# Designing a minibinder for a HutD-family protein

The target is a HutD-family protein from Peptoniphilus.

Target sequence: MKFIKKEEFKDSNWSAGVTTEVFIYPEGASVGEKNFDFRISTATCKDKESVYTPYTGFYRYITPIDNVMNIESDGNKFTLDPFEVLFFDGNHSTKSSGDVRDFNLIYKKGQEAKMFSLNINNFDFKADKRAVIFNYDSELKVQGKDFEKFSAIYLEEEKVKIEGKGRIIICEF

Starting binder sequence: GSPIRVHIIIKENGIIFIVIELDYKKMTEEDKELAEKTIEAGREAVREDPNVPLILVPSDAAGEPLDPIKKGSKSELLTIDLT

The two are predicted to dock like this:
């Protein structure tokens, strides 16, 4: 397994806020070239309303992680409590409001992926293929070491035991 | 189809997804109230069992199954129409 620390994340700034890229696959892919199969990010927006860039050919999962988010995609309106996950087509007209940090998985159509959140209390997990586990702000340990806040773990066909009580986000792909 | 559908996806690893598919464009006011109650029931399930995550999915009127609802080779799928 690989620990991905906050210092390894890549920030992209401009217009309405900052996007922090937690993970991108395959290695060497970029969001600008849209040659990725899977991209995981967290972002804040300084504007009262965020209008999302369309990602034609991709699906998307989103969750707020610190406040309530109001989000509309293709005319369907949702109010999301923190860690509630919404799936939508990346090409749909999408906008949100709320002063929130969100967490995203964007992935290419034809691939299979799920993003979900769990409340855990000592948790055993096995990744069937690949997984990224994100810890926003919980006091957790893995292999006797701190699983740092605002960090991730990458797994390939392997198990992990996470010690402690808290909330995590899992992306399986 | 129904504007409110609940999909239960049971994974071999013990995680049970509750996927609530919602098409607000097709809902009556009664359907909107039922959708709110359905989402709250999903929230209750998440609070009761750490292995039961919730995913909300806007319905695609094009008739194709949305990707999170498709049964994988290592899962079982049950679909319930609420309307």
């Amino acid at each position: 397994m690989k620990f991905i620390k906050k210092e390894e994340f890549k920030d992209s700034n401009w217009s309405a806020g900052v996007t922090t890229e937690v993970f991108i696959y395959p290695e060497g892919a970029s969001v600008g070239e849209k040659n990725f199969d899977f991209r995981i990010s967290t972002a804040t927006c300084k504007d009262k309303e965020s209008v999302y860039t369309p990602y034609t050919g991709f699906y998307r999962y989103i969750t707020p992680i610190d406040n309530v988010m109001n989000i509309e995609s293709d005319g369907n309106k949702f109010t999301l409590d923190p860690f509630e996950v919404l799936f939508f087509d990346g090409n749909h007209s999408t906008k949100s409001s709320g002063d929130v940090r969100d967490f995203n998985l964007i992935y290419k159509k034809g691939q299979e992926a799920k993003m979900f959140s769990l409340n855990i209390n000592n948790f055993d997990f096995k990744a069937d293929k690949r997984a990224v586990i994100f810890n926003y702000d919980s006091e957790l340990k893995v292999q006797g070491k701190d699983f740092e806040k605002f960090s991730a773990i990458y797994l390939e066909e392997e198990k992990v035991k996470i010690e402690g009580k808290g909330r995590i986000i899992i992306c399986e792909f | 189809g129904s504007p409110i559908r609940v999909h239960i996806i049971i994974k071999e690893n013990g995680i049970i997804f509750i996927v609530i598919e919602l098409d607000y464009k097709k809902m009556t006011e009664e359907d909107k109230e039922l959708a709110e109650k359905t989402i709250e029931a999903g929230r209750e399930a998440v609070r009761e069992d750490p292995n039961v995550p919730l995913i909300l999915v806007p319905s695609d009127a094009a008739g194709e199954p949305l990707d999170p609802i498709k049964k994988g080779s290592k899962s079982e799928l049950l679909t319930i129409d609420l309307t």

All structures and outcomes here come from computed models of the binding interface, not from measurements.

## I15→Y

Our first swap, I15→Y in binder strand 2, is predicted to be damaging. Isoleucine rests against target F116 and F125; the larger, more polar tyrosine trades F125 for L118. Binder K11 also loses its salt bridge to target E172. The starting binder remains the parent sequence, which changes only when a step improves on it.

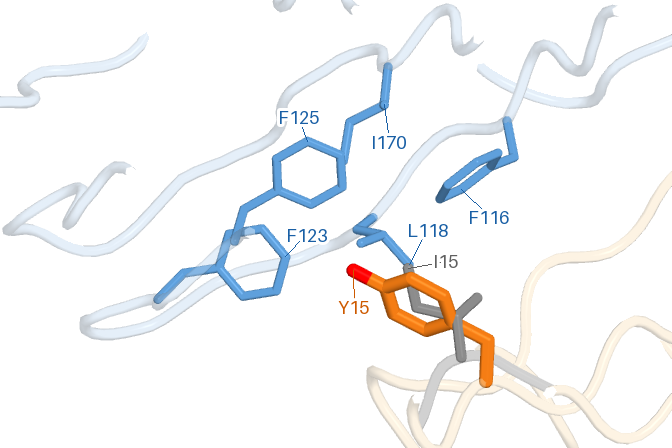
I15→Y, with the old side chain gray, the new one orange, and target residues including F116, L118 and F125 blue. Only one of the repeated predictions is pictured each time, with dashes for its possible hydrogen bonds; the discussion ignores those that don't recur across predictions.

## V57→T

With V57→T in strand 3, computed binding goes up. Threonine is shaped like valine and still packs against target F87, but adds a hydrogen bond to that residue's backbone. This probably outweighs the lost hydrogen bond between binder D67 and target Y107. T57 joins the parent sequence.

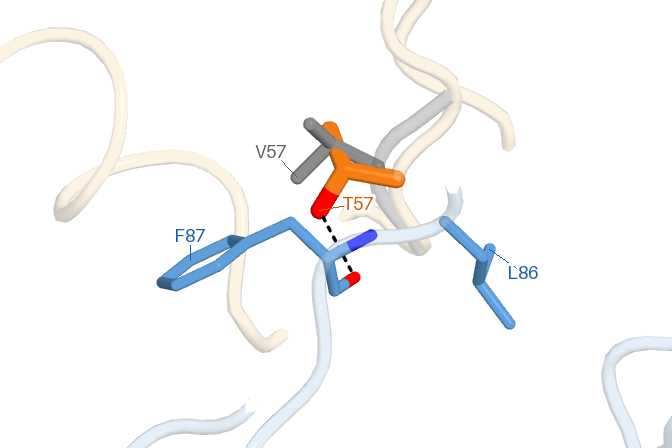
V57→T beside target L86 and F87.

## R43→Y and A61→N

Pairing R43→Y in helix 1 with A61→N in helix 2 is predicted to be very damaging. Arginine forms salt bridges with target D81 and E84 and hydrogen-bonds to the T79 backbone. Tyrosine keeps only the packing against E84, and the binder shifts. Position 61 makes no lasting contact either way, so the lost charge is the likelier cause, though this step cannot separate the swaps.

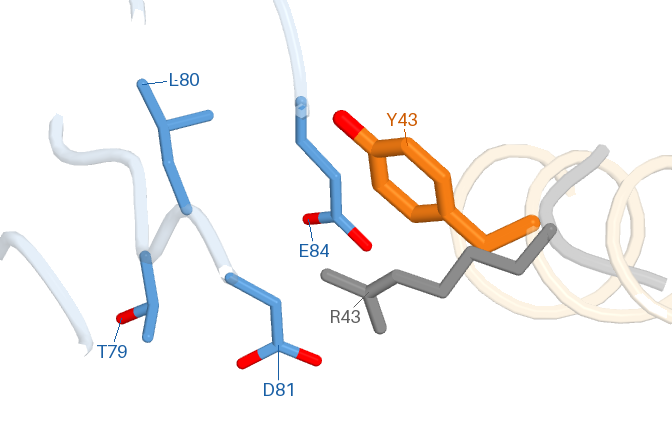
R43→Y near target T79, D81 and E84.

## P58→T

P58→T in strand 3 is predicted to be tolerated. Threonine keeps proline's contacts with target N76 and F78 but lets go of F88. Binder D60 gains a hydrogen bond to target H92 while nearing the like-charged D89. These changes may cancel, and we keep proline.

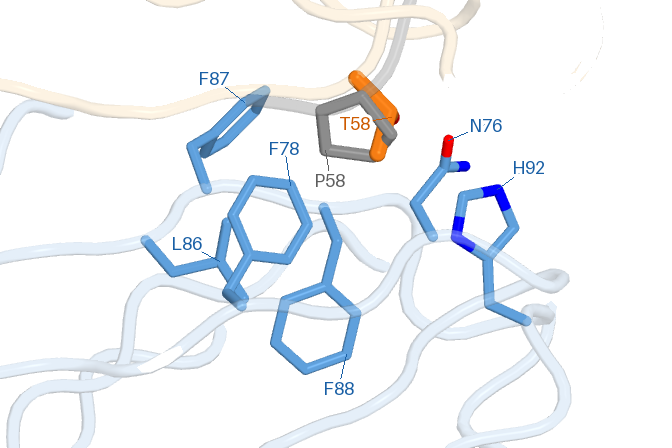
P58→T among target N76, F78 and F88.

## I55→W

Computed binding goes down sharply with I55→W, also in strand 3. Isoleucine touches target K114; tryptophan additionally reaches Y61, V85 and M115, hydrogen-bonding to the M115 backbone. The added contacts do not explain the loss.

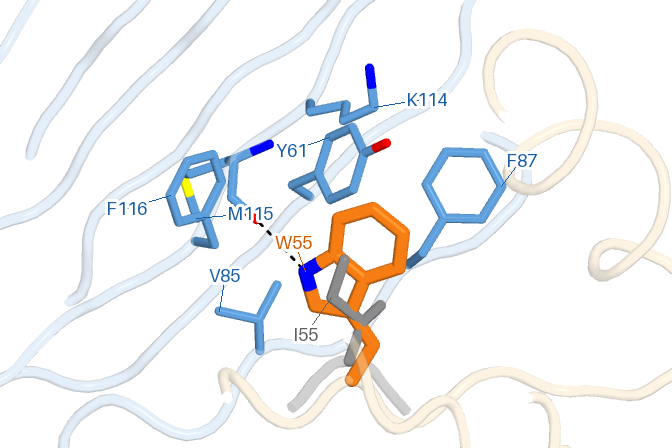
I55→W with target Y61, V85, K114 and M115.

## R43→H and L56→I

Next come R43→H and, in strand 3, L56→I, together predicted to be severely damaging. Histidine retains none of arginine's contacts. Isoleucine keeps leucine's backbone pairing with target V85, but loses the pairing with F87 and the packing against F78. The binder moves, and either swap could be responsible.

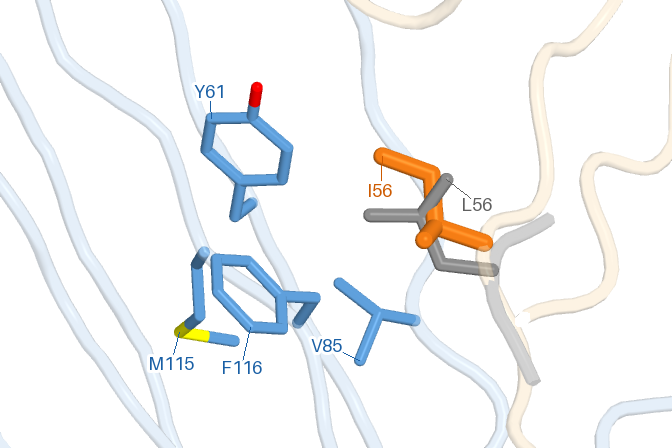
L56→I near target Y61, V85 and F116, with the old binder overlaid on the new pose.

## R43→A

R43→A alone sends computed binding far down. Alanine merely brushes target Y61, the links to T79, D81 and E84 vanish, and the binder shifts again. This isolated swap suggests that arginine's long, positive side chain anchors the binder at the acidic patch.

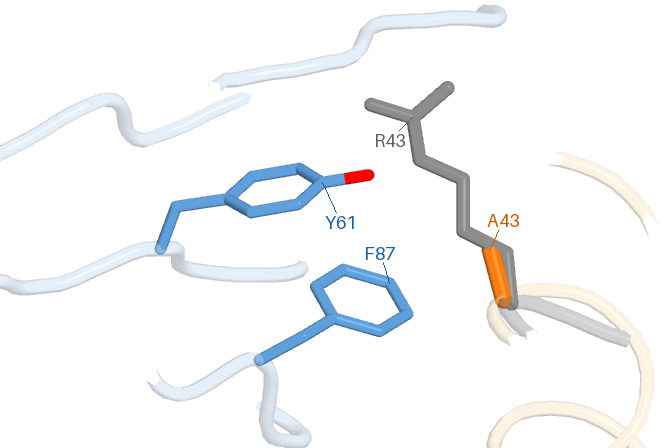
R43→A near target Y61 and F87, with the old binder overlaid on the new pose.

## F17→R

In strand 2, F17→R is predicted to be highly damaging. Phenylalanine lies against target K114 and F116. Arginine instead forms a salt bridge with target E84 in an altered pose, apparently a poor exchange for the aromatic packing.

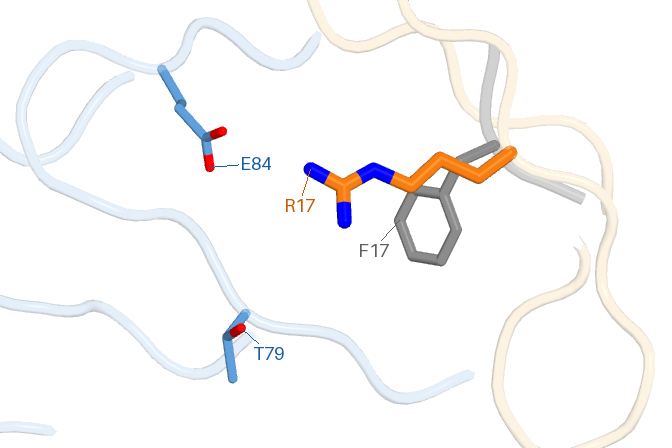
F17→R near target T79 and E84, with the old binder overlaid on the new pose.

## L54→Y and A61→V

This step combines L54→Y in strand 3 with A61→V, and computed binding drops steeply. Leucine grazes target V85, whereas tyrosine packs against and hydrogen-bonds to E84. Valine adds only faint contacts around target F87. Binder R43 loses its bond to target T79, so tyrosine may disturb that anchor, but neither swap is tested alone.

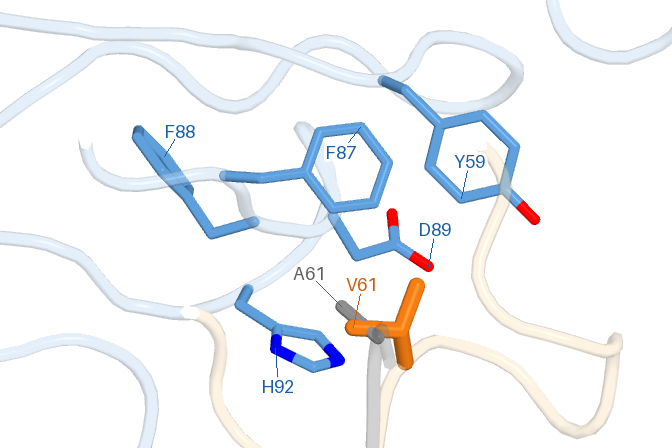
A61→V near target Y59, F87, D89 and H92.

## T57→D and K71→H

T57→D with the loop swap K71→H is predicted to be strongly damaging. Aspartate still touches target F87 but, lacking threonine's hydroxyl, loses the hydrogen bond to its backbone. The binder shifts, and position 71 moves from the fringe of target E112 to F87 and K114. A charge beside the paired strands may be costly, though histidine could also contribute.

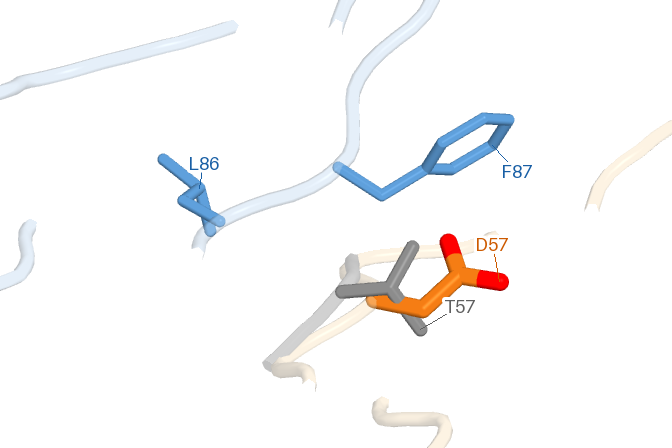
T57→D beside target L86 and F87.

## P65→L

P65→L in helix 2 is predicted to be advantageous. Proline has no steady partner, while leucine settles against target Y61 and F87. Covering these aromatic rings with a nonpolar side chain plausibly explains the gain. We carry L65 forward.

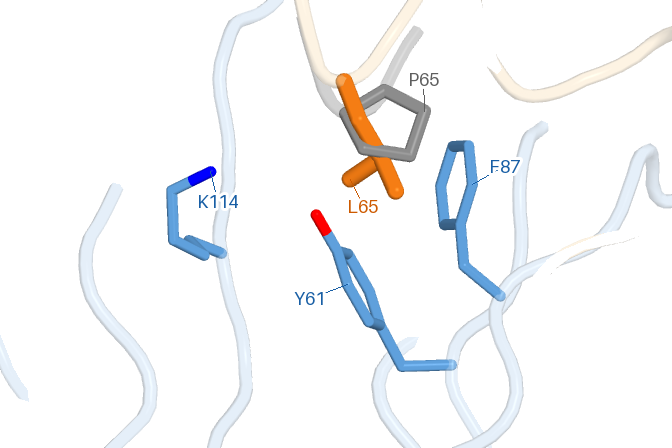
P65→L with target Y61, F87 and K114.

## T38→V

Computed binding is essentially unchanged by T38→V in helix 1. Neither residue makes lasting contact with the target, and the parent sequence keeps threonine.

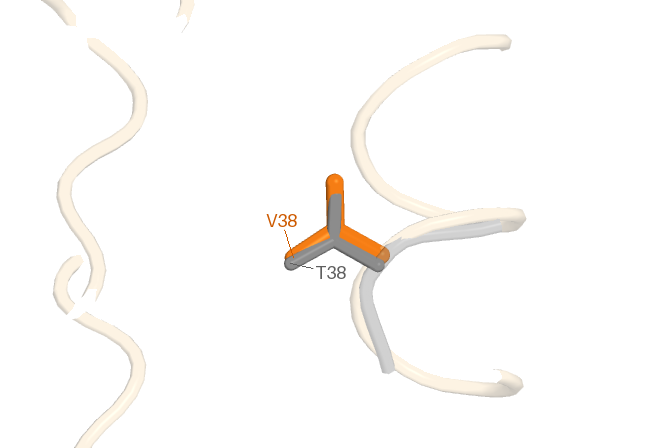
T38→V, with no target residue close enough to draw.

## L54→V

With L54→V, computed binding goes down. Leucine lightly touches target E84 and V85, and the shorter valine reaches only V85. Binder D60 also stops packing against target H92. Such small changes leave the cause uncertain.

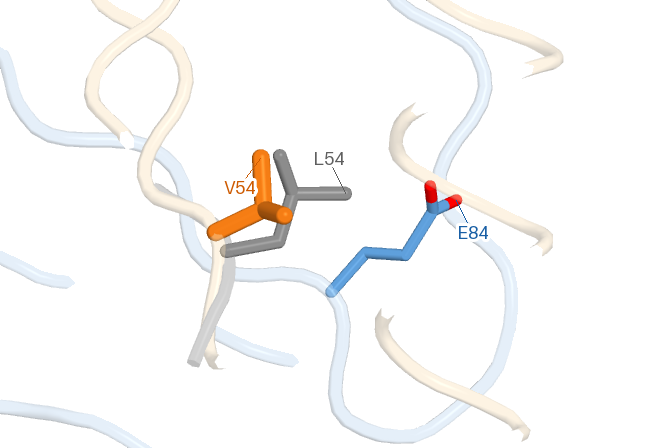
L54→V near target E84.

## Y24→F

The loop swap Y24→F is predicted to be tolerated. The backbone hydrogen bond and packing with target N76 persist, while the ring exchanges F78 for K77. The hydroxyl seems dispensable, but without a gain we keep tyrosine.

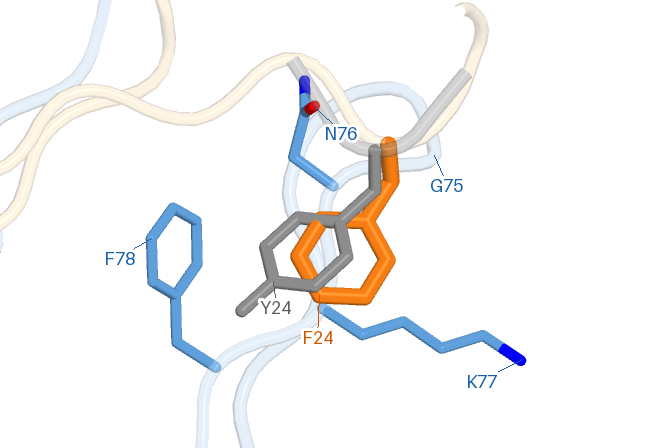
Y24→F beside target N76, K77 and F78.

## P53→A and P68→A

Making P53→A in strand 3 together with P68→A in helix 2 raises computed binding. Position 53 keeps target F116 but gives up L118. Position 68, previously just skimming target E112, gains a backbone hydrogen bond to K114. Replacing proline frees a backbone NH and relaxes the chain, which might help at either site. Both swaps enter the parent sequence.

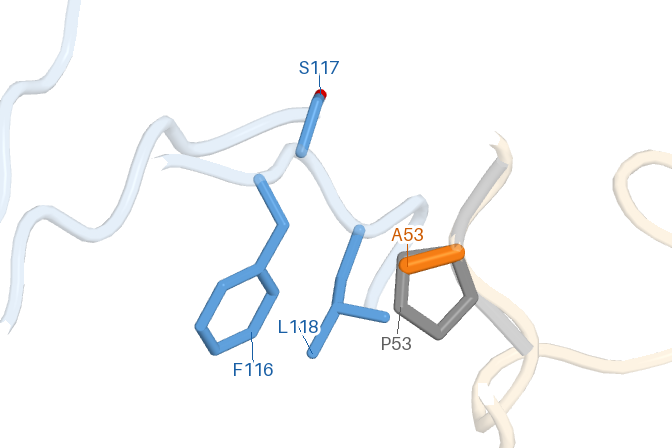
P53→A near target F116, S117 and L118.

## Y24→E and L54→F

Y24→E plus L54→F leaves computed binding about level. Glutamate preserves tyrosine's contacts with target N76 and K77 and adds a hydrogen bond to the K77 backbone. Phenylalanine leans on target E84, where leucine only grazed V85. The effects could be small or offsetting, and neither swap is kept.

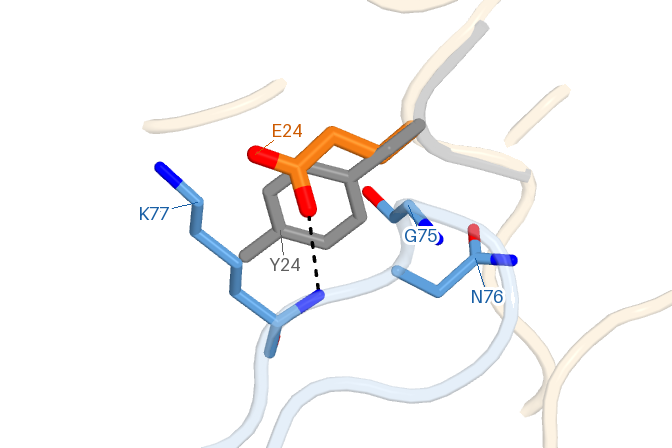
Y24→E beside target G75, N76 and K77.

## L65→I

L65→I is predicted to be tolerated. Isoleucine covers target Y61 and F87 as leucine does, suggesting that nonpolar bulk matters more here than branching. Leucine stays.

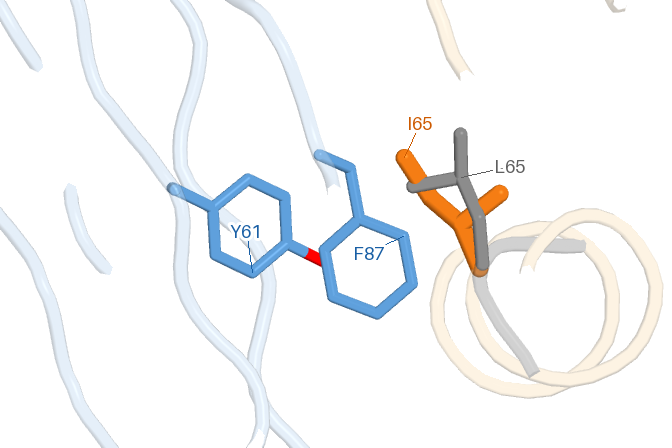
L65→I with target Y61 and F87.

## What the target wants

The best design carries P53→A, V57→T, P65→L and P68→A. Its predicted binding is far better than the starting binder's, and its interface is modelled with confidence.

Final binder sequence: GSPIRVHIIIKENGIIFIVIELDYKKMTEEDKELAEKTIEAGREAVREDPNVALILTPSDAAGELLDAIKKGSKSELLTIDLT

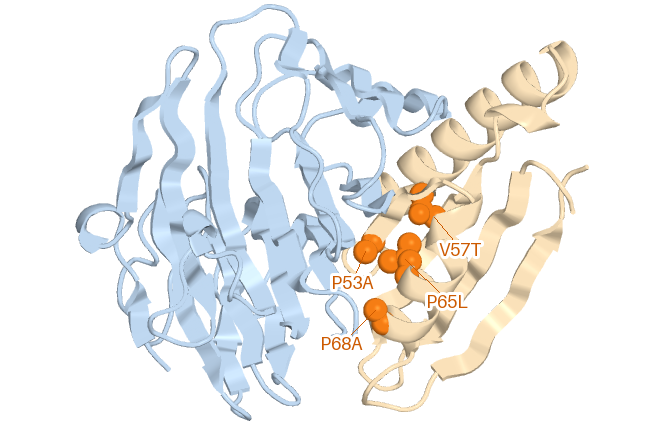
The final complex, with the target pale blue, the binder pale orange, and side chains that differ from the start as orange spheres.

The predictions favor a binder strand that pairs with target V85 and F87 through the backbone of L56, followed by a small hydrogen-bonding threonine at 57. They favor arginine at binder position 43 against target D81 and E84. Nonpolar side chains suit the target's aromatic patches: binder I15 and F17 on target F116, and leucine or isoleucine at 65 on target Y61 and F87. Alanines at binder positions 53 and 68 are preferred to prolines, at least as a pair, while positions 24, 38 and 58 allow some variation.

The models argue against removing the binder's R43, placing tyrosine at 15 or arginine at 17, shortening L54 to valine, or enlarging I55 to tryptophan. Isoleucine at 56 and aspartate at 57 also look risky, although each appears only alongside another swap.